# Engineering a nanobody against a HicA family toxin

The surface considered here spans a helix rich in lysine and arginine, strands bearing several hydrophobic side chains, and loops that are largely polar or charged. It belongs to a bacterial HicA family toxin from a type II toxin-antitoxin system.

Target sequence: MPAITPKKILKFLRRKGFYISRQSGSHMILHHEKDATKRVTIPIHNKDLKQGTLTSILKQAGIEKKEIFKRQ

Starting nanobody (VHH): QVQLVESGGGLVQAGGSLRLSCAASGRTSSIIRMGWFRQAPGKEREFVAAINLDLGSTYYADSVKGRFTISRDNAKNTVYLQMNSLKPEDTAVYYCAAESLYYNGDTLIYKTYWGQGTQVTVSS

A model of the two together, with the target as the first chain:
């Protein structure tokens, strides 16, 4: 699975209707504009996301991994 | 770090139109979204419209859908609010806002900047 940074995953999630609701400690909290139950936590660092972290982010967002690598 | 200057406000009759402009300067490369809020006397500031500068998508408050259009200048960090079919209830100070996202060292920073506001008055 290709490497991806927090800024890049944030851009993808914003395209999917998520917005930044606040910054909390070392993370940003995103909510979905149409589904208040969708809440995603993103680390605030300038490094590639570990695969486990990326998997967790996508699961929280309800997004399959193939969507992020096919939507350029 | 980001400065926003609104213009285009004024007095207009009900049913009329106005176009607001917001020019961003300073650290503009970090701006990911710009938009408009408004505040009438004695009321809370409310969302009006926004545009994602990197994605192009637009958002509107229900009270202005179909009457207001937000757009941007592709060559400059300027956004516009075209306000048509204006009503006395649209009377307010309109504020431009910009959302900025950038790295400071290893930390991703999110900040919102505000303009000074421009008065829109709609007479009956």
């Amino acid at each position: 699975m290709p490497a991806i940074t927090p800024k890049k995953i944030l851009k993808f999630l914003r395209r999917k209707g998520f917005y930044i609701s606040r910054q909390s400690g070392s993370h940003m909290i995103l909510h979905h504009e149409k589904d208040a139950t969708k809440r995603v936590t993103i680390p605030i660092h300038n490094k590639d996301l570990k695969q486990g972290t990326l998997t967790s982010i996508l699961k929280q967002a309800g997004i399959e991994k193939k969507e992020i690598f096919k939507r350029q | 770090q980001v400065q926003l200057v609104e213009s285009g406000g004024g007095l207009v009759q009900a049913g009329g139109s106005l176009r607001l402009s917001c020019a961003a300067s300073g650290r503009t490369s970090s701006i990911i979204r710009m938009g408009w809020f408004r505040q009438a006397p004695g009321k809370e500031r409310e969302f009006v419209a926004a545009i994602n500068l990197d994605l192009g998508s637009t958002y509107y408050a229900d009270s202005v859908k179909g009457r207001f259009t937000i757009s941007r200048d592709n060559a400059k960090n300027t956004v516009y609010l075209q306000m048509n079919s204006l009503k006395p209830e649209d009377t307010a100070v309109y504020y431009c806002a910009a959302e900025s996202l950038y790295y400071n060292g290893d930390t991703l920073i999110y900040k919102t900047y505000w303009g000074q506001g421009t008065q829109v008055t709609v007479s009956s």

All structures and binding outcomes here are computer predictions, not measurements. Residues are numbered sequentially along each chain, without an antibody numbering scheme. Every substitution is in one of the binder's complementarity-determining regions (CDRs), and each trial is built on and compared with the best design so far.

## Trial 1: Y102E and Y103M

Neighboring CDR3 tyrosines become glutamate and methionine. The starting design has no reliable placement on the target, so neither tyrosine has assignable contacts.

The pair is computed to be unfavorable and is dropped. The variant cannot be placed reliably either, leaving no contacts to explain the result.

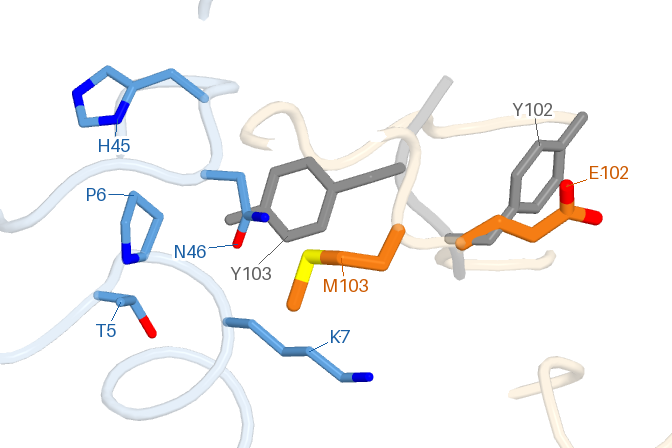
Y102E and Y103M near target K7, H45 and N46, with old side chains in gray, new ones in orange and target residues in blue. These views use one predicted model apiece and draw its polar contacts as dashes; only those that persist from model to model count as bonds in the text.

## Trial 2: N52D

In CDR2, N52 becomes aspartate, which is similar in shape but negatively charged. The asparagine's contacts are likewise unknown.

This substitution is predicted to stabilize the complex and is carried forward. The binder now adopts a defined position, with D52 forming a salt bridge to target R14. Pairing a carboxylate with this arginine probably helps anchor CDR2 against the basic helix.

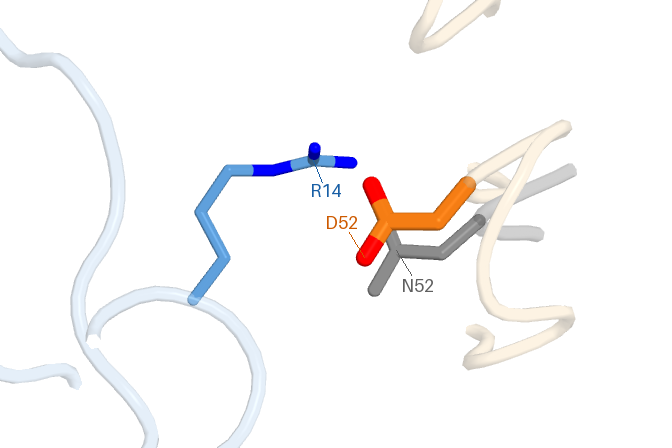
N52D beside target R14.

## Trial 3: I109T

I109 in CDR3, which has no consistent contact with the target, becomes the smaller, more polar threonine.

The modelled interaction is essentially unchanged, and isoleucine stays. T109 only grazes target Q23, suggesting that this side chain contributes little to the interface.

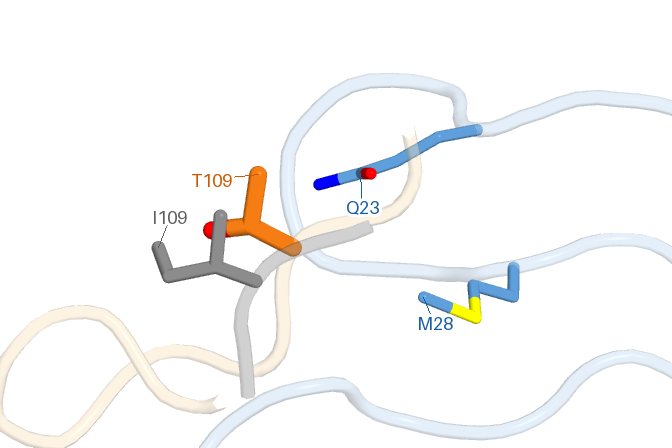
I109T with target Q23 and M28.

## Trial 4: L55F

Phenylalanine replaces L55, a CDR2 residue that rests against target K11, R14 and R15.

Predicted binding remains about the same, so the substitution is not kept. F55 meets the same residues. Lysine and arginine have hydrocarbon stems beneath their charged tips, and in this design either hydrophobic side chain seems to cover them equally well.

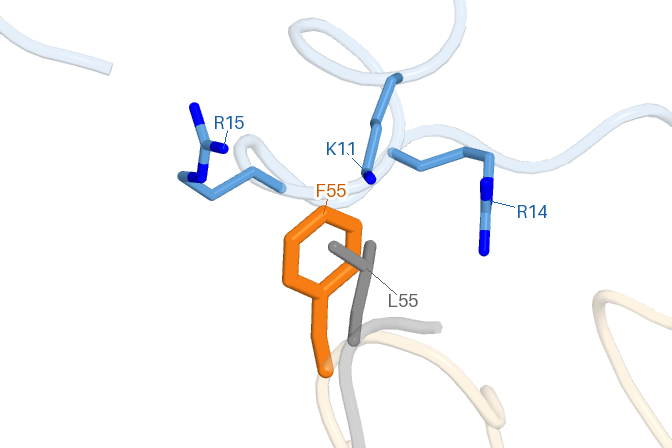
L55F with target K11, R14 and R15.

## Trial 5: D54E and Y103L

D54 in CDR2, salt-bridged to target R14, is lengthened to glutamate. Leucine replaces Y103, which lies against target K7 and hydrogen-bonds to its backbone.

The modelled interaction gets stronger, and both substitutions are carried forward. E54 keeps the bridge to R14 and adds packing and a salt bridge with target K11, plausibly through the reach of its extra methylene group. L103 gives up the hydrogen bond but contacts target K7 and N46. Elsewhere, binder L55 loses contact with target K11, and binder L101 with target M28. The gains apparently outweigh these losses, although neither substitution can be credited alone.

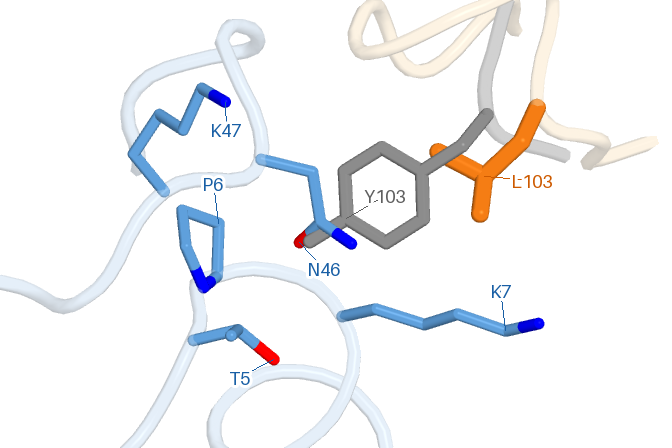
Y103L near target K7, N46 and K47.

## Trial 6: R33F and L103D

Binder R33 in CDR1, which just brushes target Y19, becomes phenylalanine. L103, nestled against target K7 and N46, becomes aspartate.

Together they are predicted to destabilize the complex severely, and both are discarded. The binder no longer has a dependable position. Aspartate might seem a natural partner for K7, but a short, charged side chain may be a poor replacement for leucine's packing. Removing the binder's arginine could also be responsible.

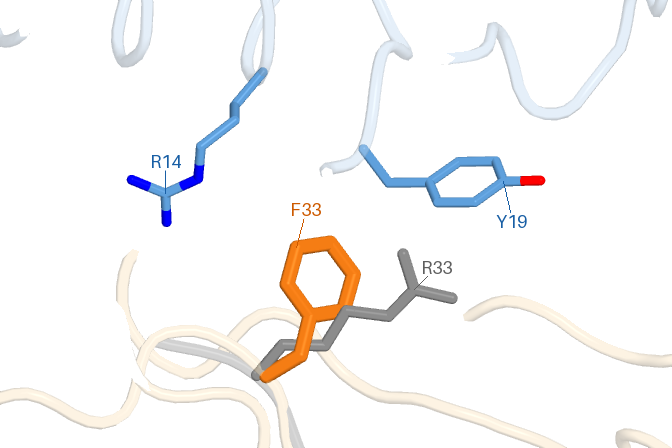
R33F with target R14 and Y19, the variant superimposed on the earlier design's pose.

## Trial 7: L103Y and Y110F

L103, in contact with target K7 and N46, reverts to tyrosine. Also in CDR3, phenylalanine replaces Y110, which lies against target I20 and hydrogen-bonds to its backbone.

The modelled interaction gets weaker, so neither is retained. Y103 preserves the packing and adds a hydrogen bond to N46. F110 contacts target I20 and M28 and makes a backbone hydrogen bond with target Q23, but the bond to I20 is gone. Elsewhere, binder R33 gains a salt bridge to target E33 and binder L101 regains M28, while binder D106 loses its salt bridge to target K47.

New contacts thus need not add up to a better design. The missing hydroxyl at 110, the bulkier residue at 103 and the lost salt bridge are all possible causes.

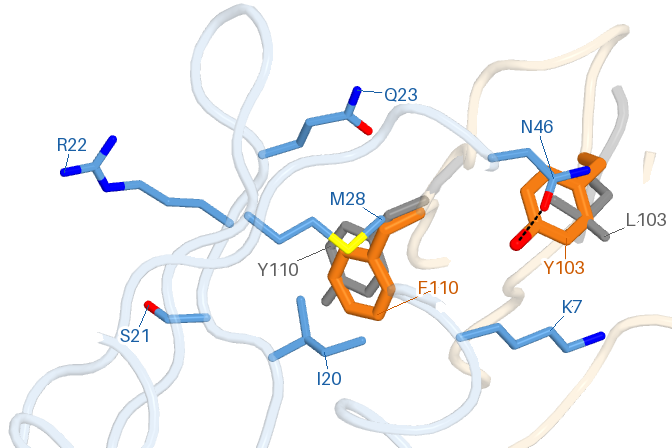
L103Y and Y110F with target K7, I20, Q23, M28 and N46.

## Trial 8: Y59F and Y110K

Y59 in CDR2, which leans on target E33, becomes phenylalanine. Y110, with its packing and hydrogen bond at target I20, becomes lysine.

This combination is computed to be highly unfavorable and is set aside. No trustworthy arrangement of the complex remains. A flexible, charged lysine probably cannot stand in for a ring against I20, though a cost from Y59F cannot be excluded.

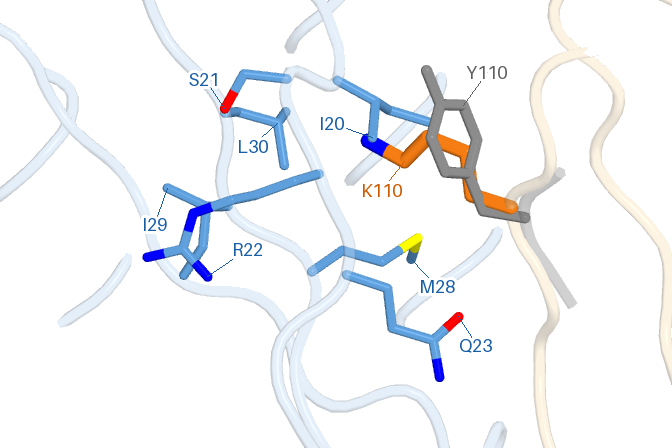
Y110K near target I20, R22, Q23 and M28, with the variant overlaid on the earlier design's pose.

## Trial 9: Y59Q

Glutamine replaces Y59, exchanging the ring that touches target E33 for a flexible amide.

There is no appreciable change in predicted binding, and the best design so far keeps its tyrosine. Q59 also rests against E33, so this contact does not appear to need an aromatic ring.

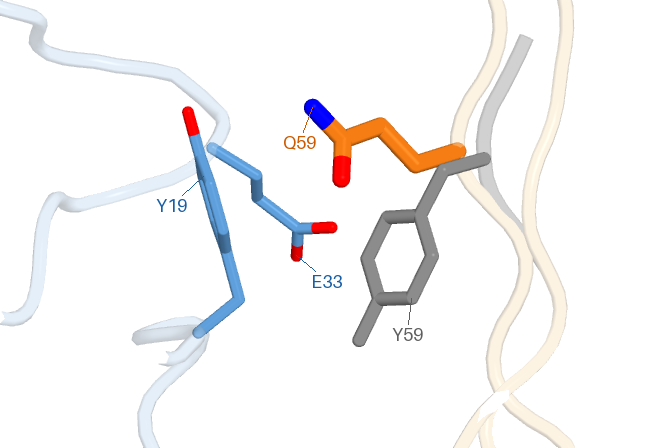
Y59Q beside target Y19 and E33.

## Trial 10: E54D and L55P

E54, which forms salt bridges with target K11 and R14, is shortened to aspartate. Its neighbor L55, lying across target R14 and R15, becomes proline.

The modelled interaction gets much weaker, and the pair is rejected. The binder's placement becomes uncertain. Because aspartate at 54 was compatible with a defined complex earlier, proline is the likelier main cause: it restricts the loop's backbone and offers less reach for packing. The shorter acid may add to the loss.

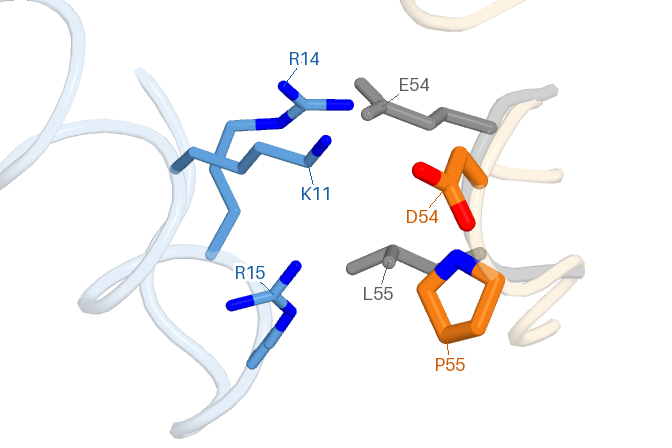
E54D and L55P with target K11, R14 and R15, shown on the earlier design's pose.

## Trial 11: Y110A

Y110 alone is cut back to alanine, removing the ring and hydroxyl that engage target I20.

A large destabilization of the complex is predicted, so tyrosine stays. The variant cannot be positioned with confidence. This single substitution isolates the importance of the side chain, presumably because a methyl group can supply neither its packing nor its hydrogen bond.

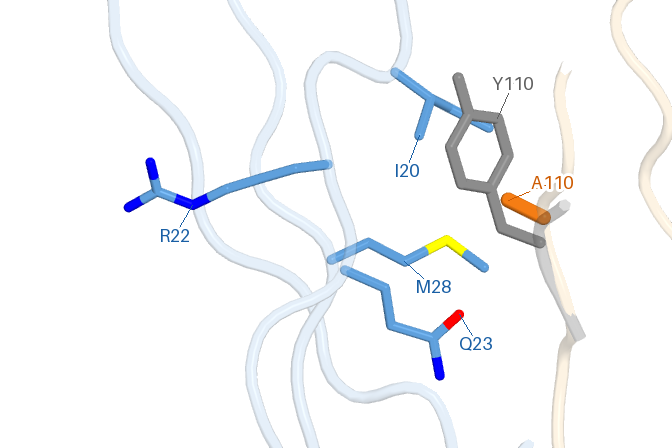
Y110A with target I20, R22, Q23 and M28.

## Trial 12: D106G and Y110V

Glycine replaces D106 in CDR3, which shares a backbone hydrogen bond with target N46 and both packs against and salt-bridges to target K47. Y110, the partner of target I20, becomes valine.

The computed effect is strongly unfavorable, and neither substitution is kept. New contacts cannot be assigned reliably. Valine is hydrophobic but, like alanine, probably too short to replace tyrosine. Glycine removes a charge pair and may loosen the loop, though its share of the loss is unknown.

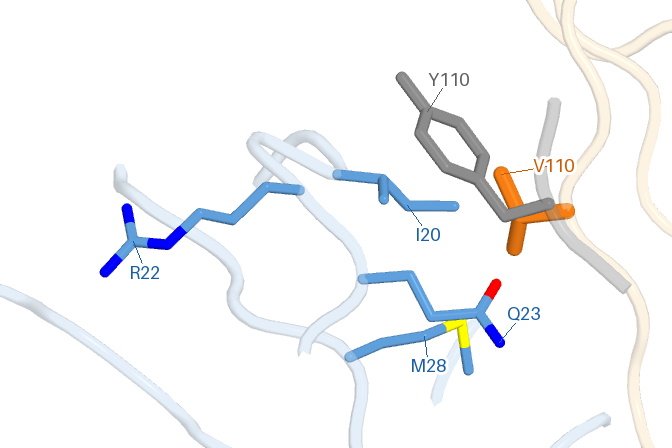
Y110V near target I20, Q23 and M28.

## Trial 13: E54N

E54, paired with target K11 and R14, becomes the shorter, neutral asparagine.

This is predicted to destabilize the complex greatly, and glutamate is retained. The binder loses its well-defined position. Since the similarly sized aspartate could bridge to R14 in an earlier design, the missing charge probably matters more than the lost length.

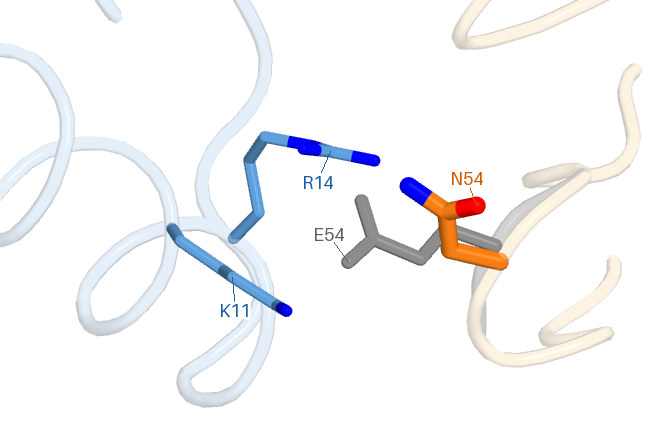
E54N with target K11 and R14, the variant superimposed on the earlier design's pose.

## Trial 14: L55F and Y59Q

Two substitutions previously tried separately now come together. Beforehand, L55 contacts target R14 and R15, and Y59 contacts target E33.

The modelled interaction becomes much stronger, and both are carried forward. F55 covers target K11 as well as R14 and R15. Q59 stays against E33 while adding packing and a hydrogen bond with target Y19.

Each made little difference alone, but the context has changed. In trial 4 leucine still touched K11, whereas here phenylalanine restores a contact lost in trial 5. The ring may also settle CDR2 so that Q59 can engage Y19. As L55F was not tried alone after trial 5, these explanations cannot be separated.

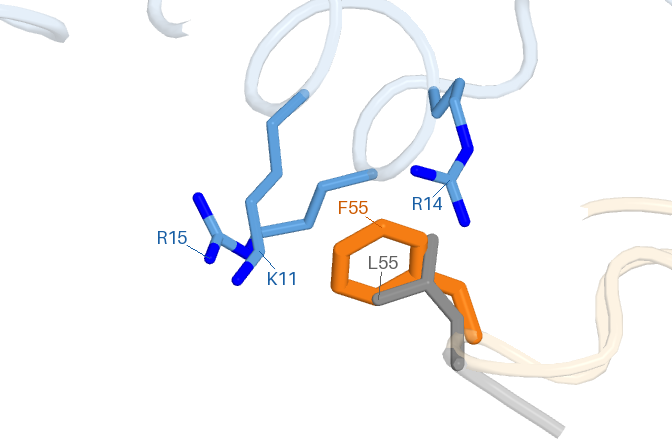
L55F alongside target K11, R14 and R15.

## Trial 15: S57T and Q59H

S57 in CDR2, hydrogen-bonded to target E33, becomes threonine. Histidine replaces Q59, which touches target Y19 and E33 and hydrogen-bonds to Y19.

The pair is computed to be roughly neutral and is not adopted. T57 makes only glancing contact with target R14, R15, G17 and E33, while H59 keeps the packing against Y19 and E33. The hydrogen bonds disappear at little apparent cost, suggesting that they are dispensable here.

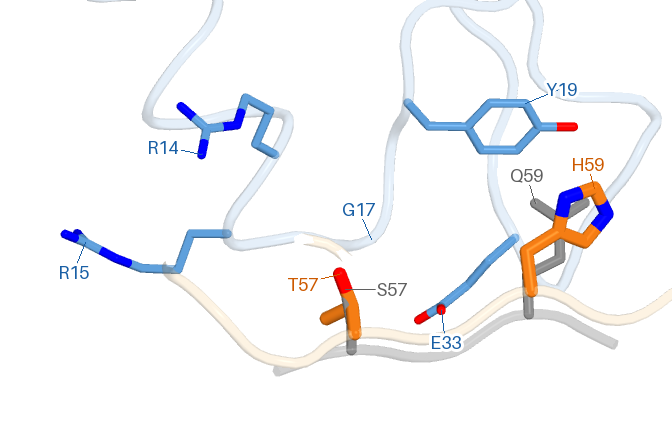
S57T and Q59H with target R14, R15, G17, Y19 and E33.

## Trial 16: E54I

Isoleucine, branched and nonpolar, replaces E54 and its salt bridges to target K11 and R14.

The modelled interaction weakens sharply, so glutamate remains. The variant has no reliable placement. As with asparagine, the likely reason is the loss of a negative charge facing these basic residues.

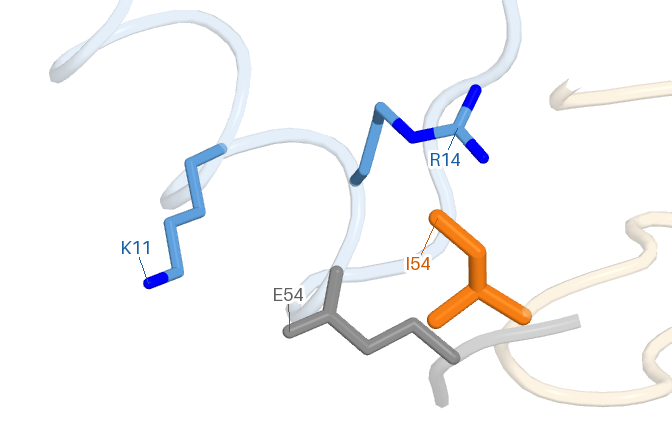
E54I beside target K11 and R14.

## The resulting design

The best design overall comes from trial 14 and carries N52D, D54E, L55F, Y59Q and Y103L. Its predicted binding is far better than that of the start, and its interface is modelled with confidence.

Final sequence: QVQLVESGGGLVQAGGSLRLSCAASGRTSSIIRMGWFRQAPGKEREFVAAIDLEFGSTQYADSVKGRFTISRDNAKNTVYLQMNSLKPEDTAVYYCAAESLYLNGDTLIYKTYWGQGTQVTVSS

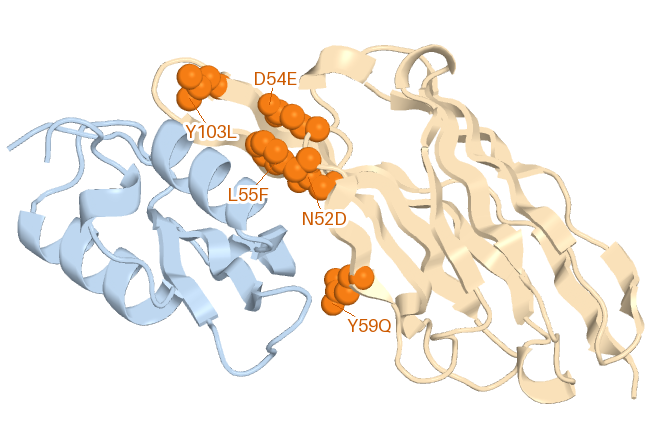
The whole final complex, with the target in pale blue, the binder in pale orange and the side chains that differ from the start as orange spheres.

## What this target wants from a binder

Against the target's basic helix, the predictions favor acidic residues beside a hydrophobic one. Binder D52 pairs with target R14, E54 reaches both K11 and R14, and F55 lies over K11, R14 and R15. Phenylalanine at 55 is favored in combination with glutamine at 59, which meets target Y19 and E33. Binder positions 57, 59 and 109 appear to tolerate some variation.

In CDR3, the predictions favor tyrosine at 110, which both packs against target I20 and hydrogen-bonds to its backbone. Leucine appears to suit position 103, beside target K7 and N46, although it was never varied alone. The modelled interface also includes binder D106 paired with target K47, binder L101 against target L10 and I20, and binder L108 against target P6, K7, M28 and I44, but their individual contributions are untested.

The predictions argue most clearly against removing the negative charge at binder position 52 or 54 and against truncating Y110. Proline at 55, aspartate at 103 and lysine at 110 also look best avoided, with the caution that each was tried only alongside another substitution.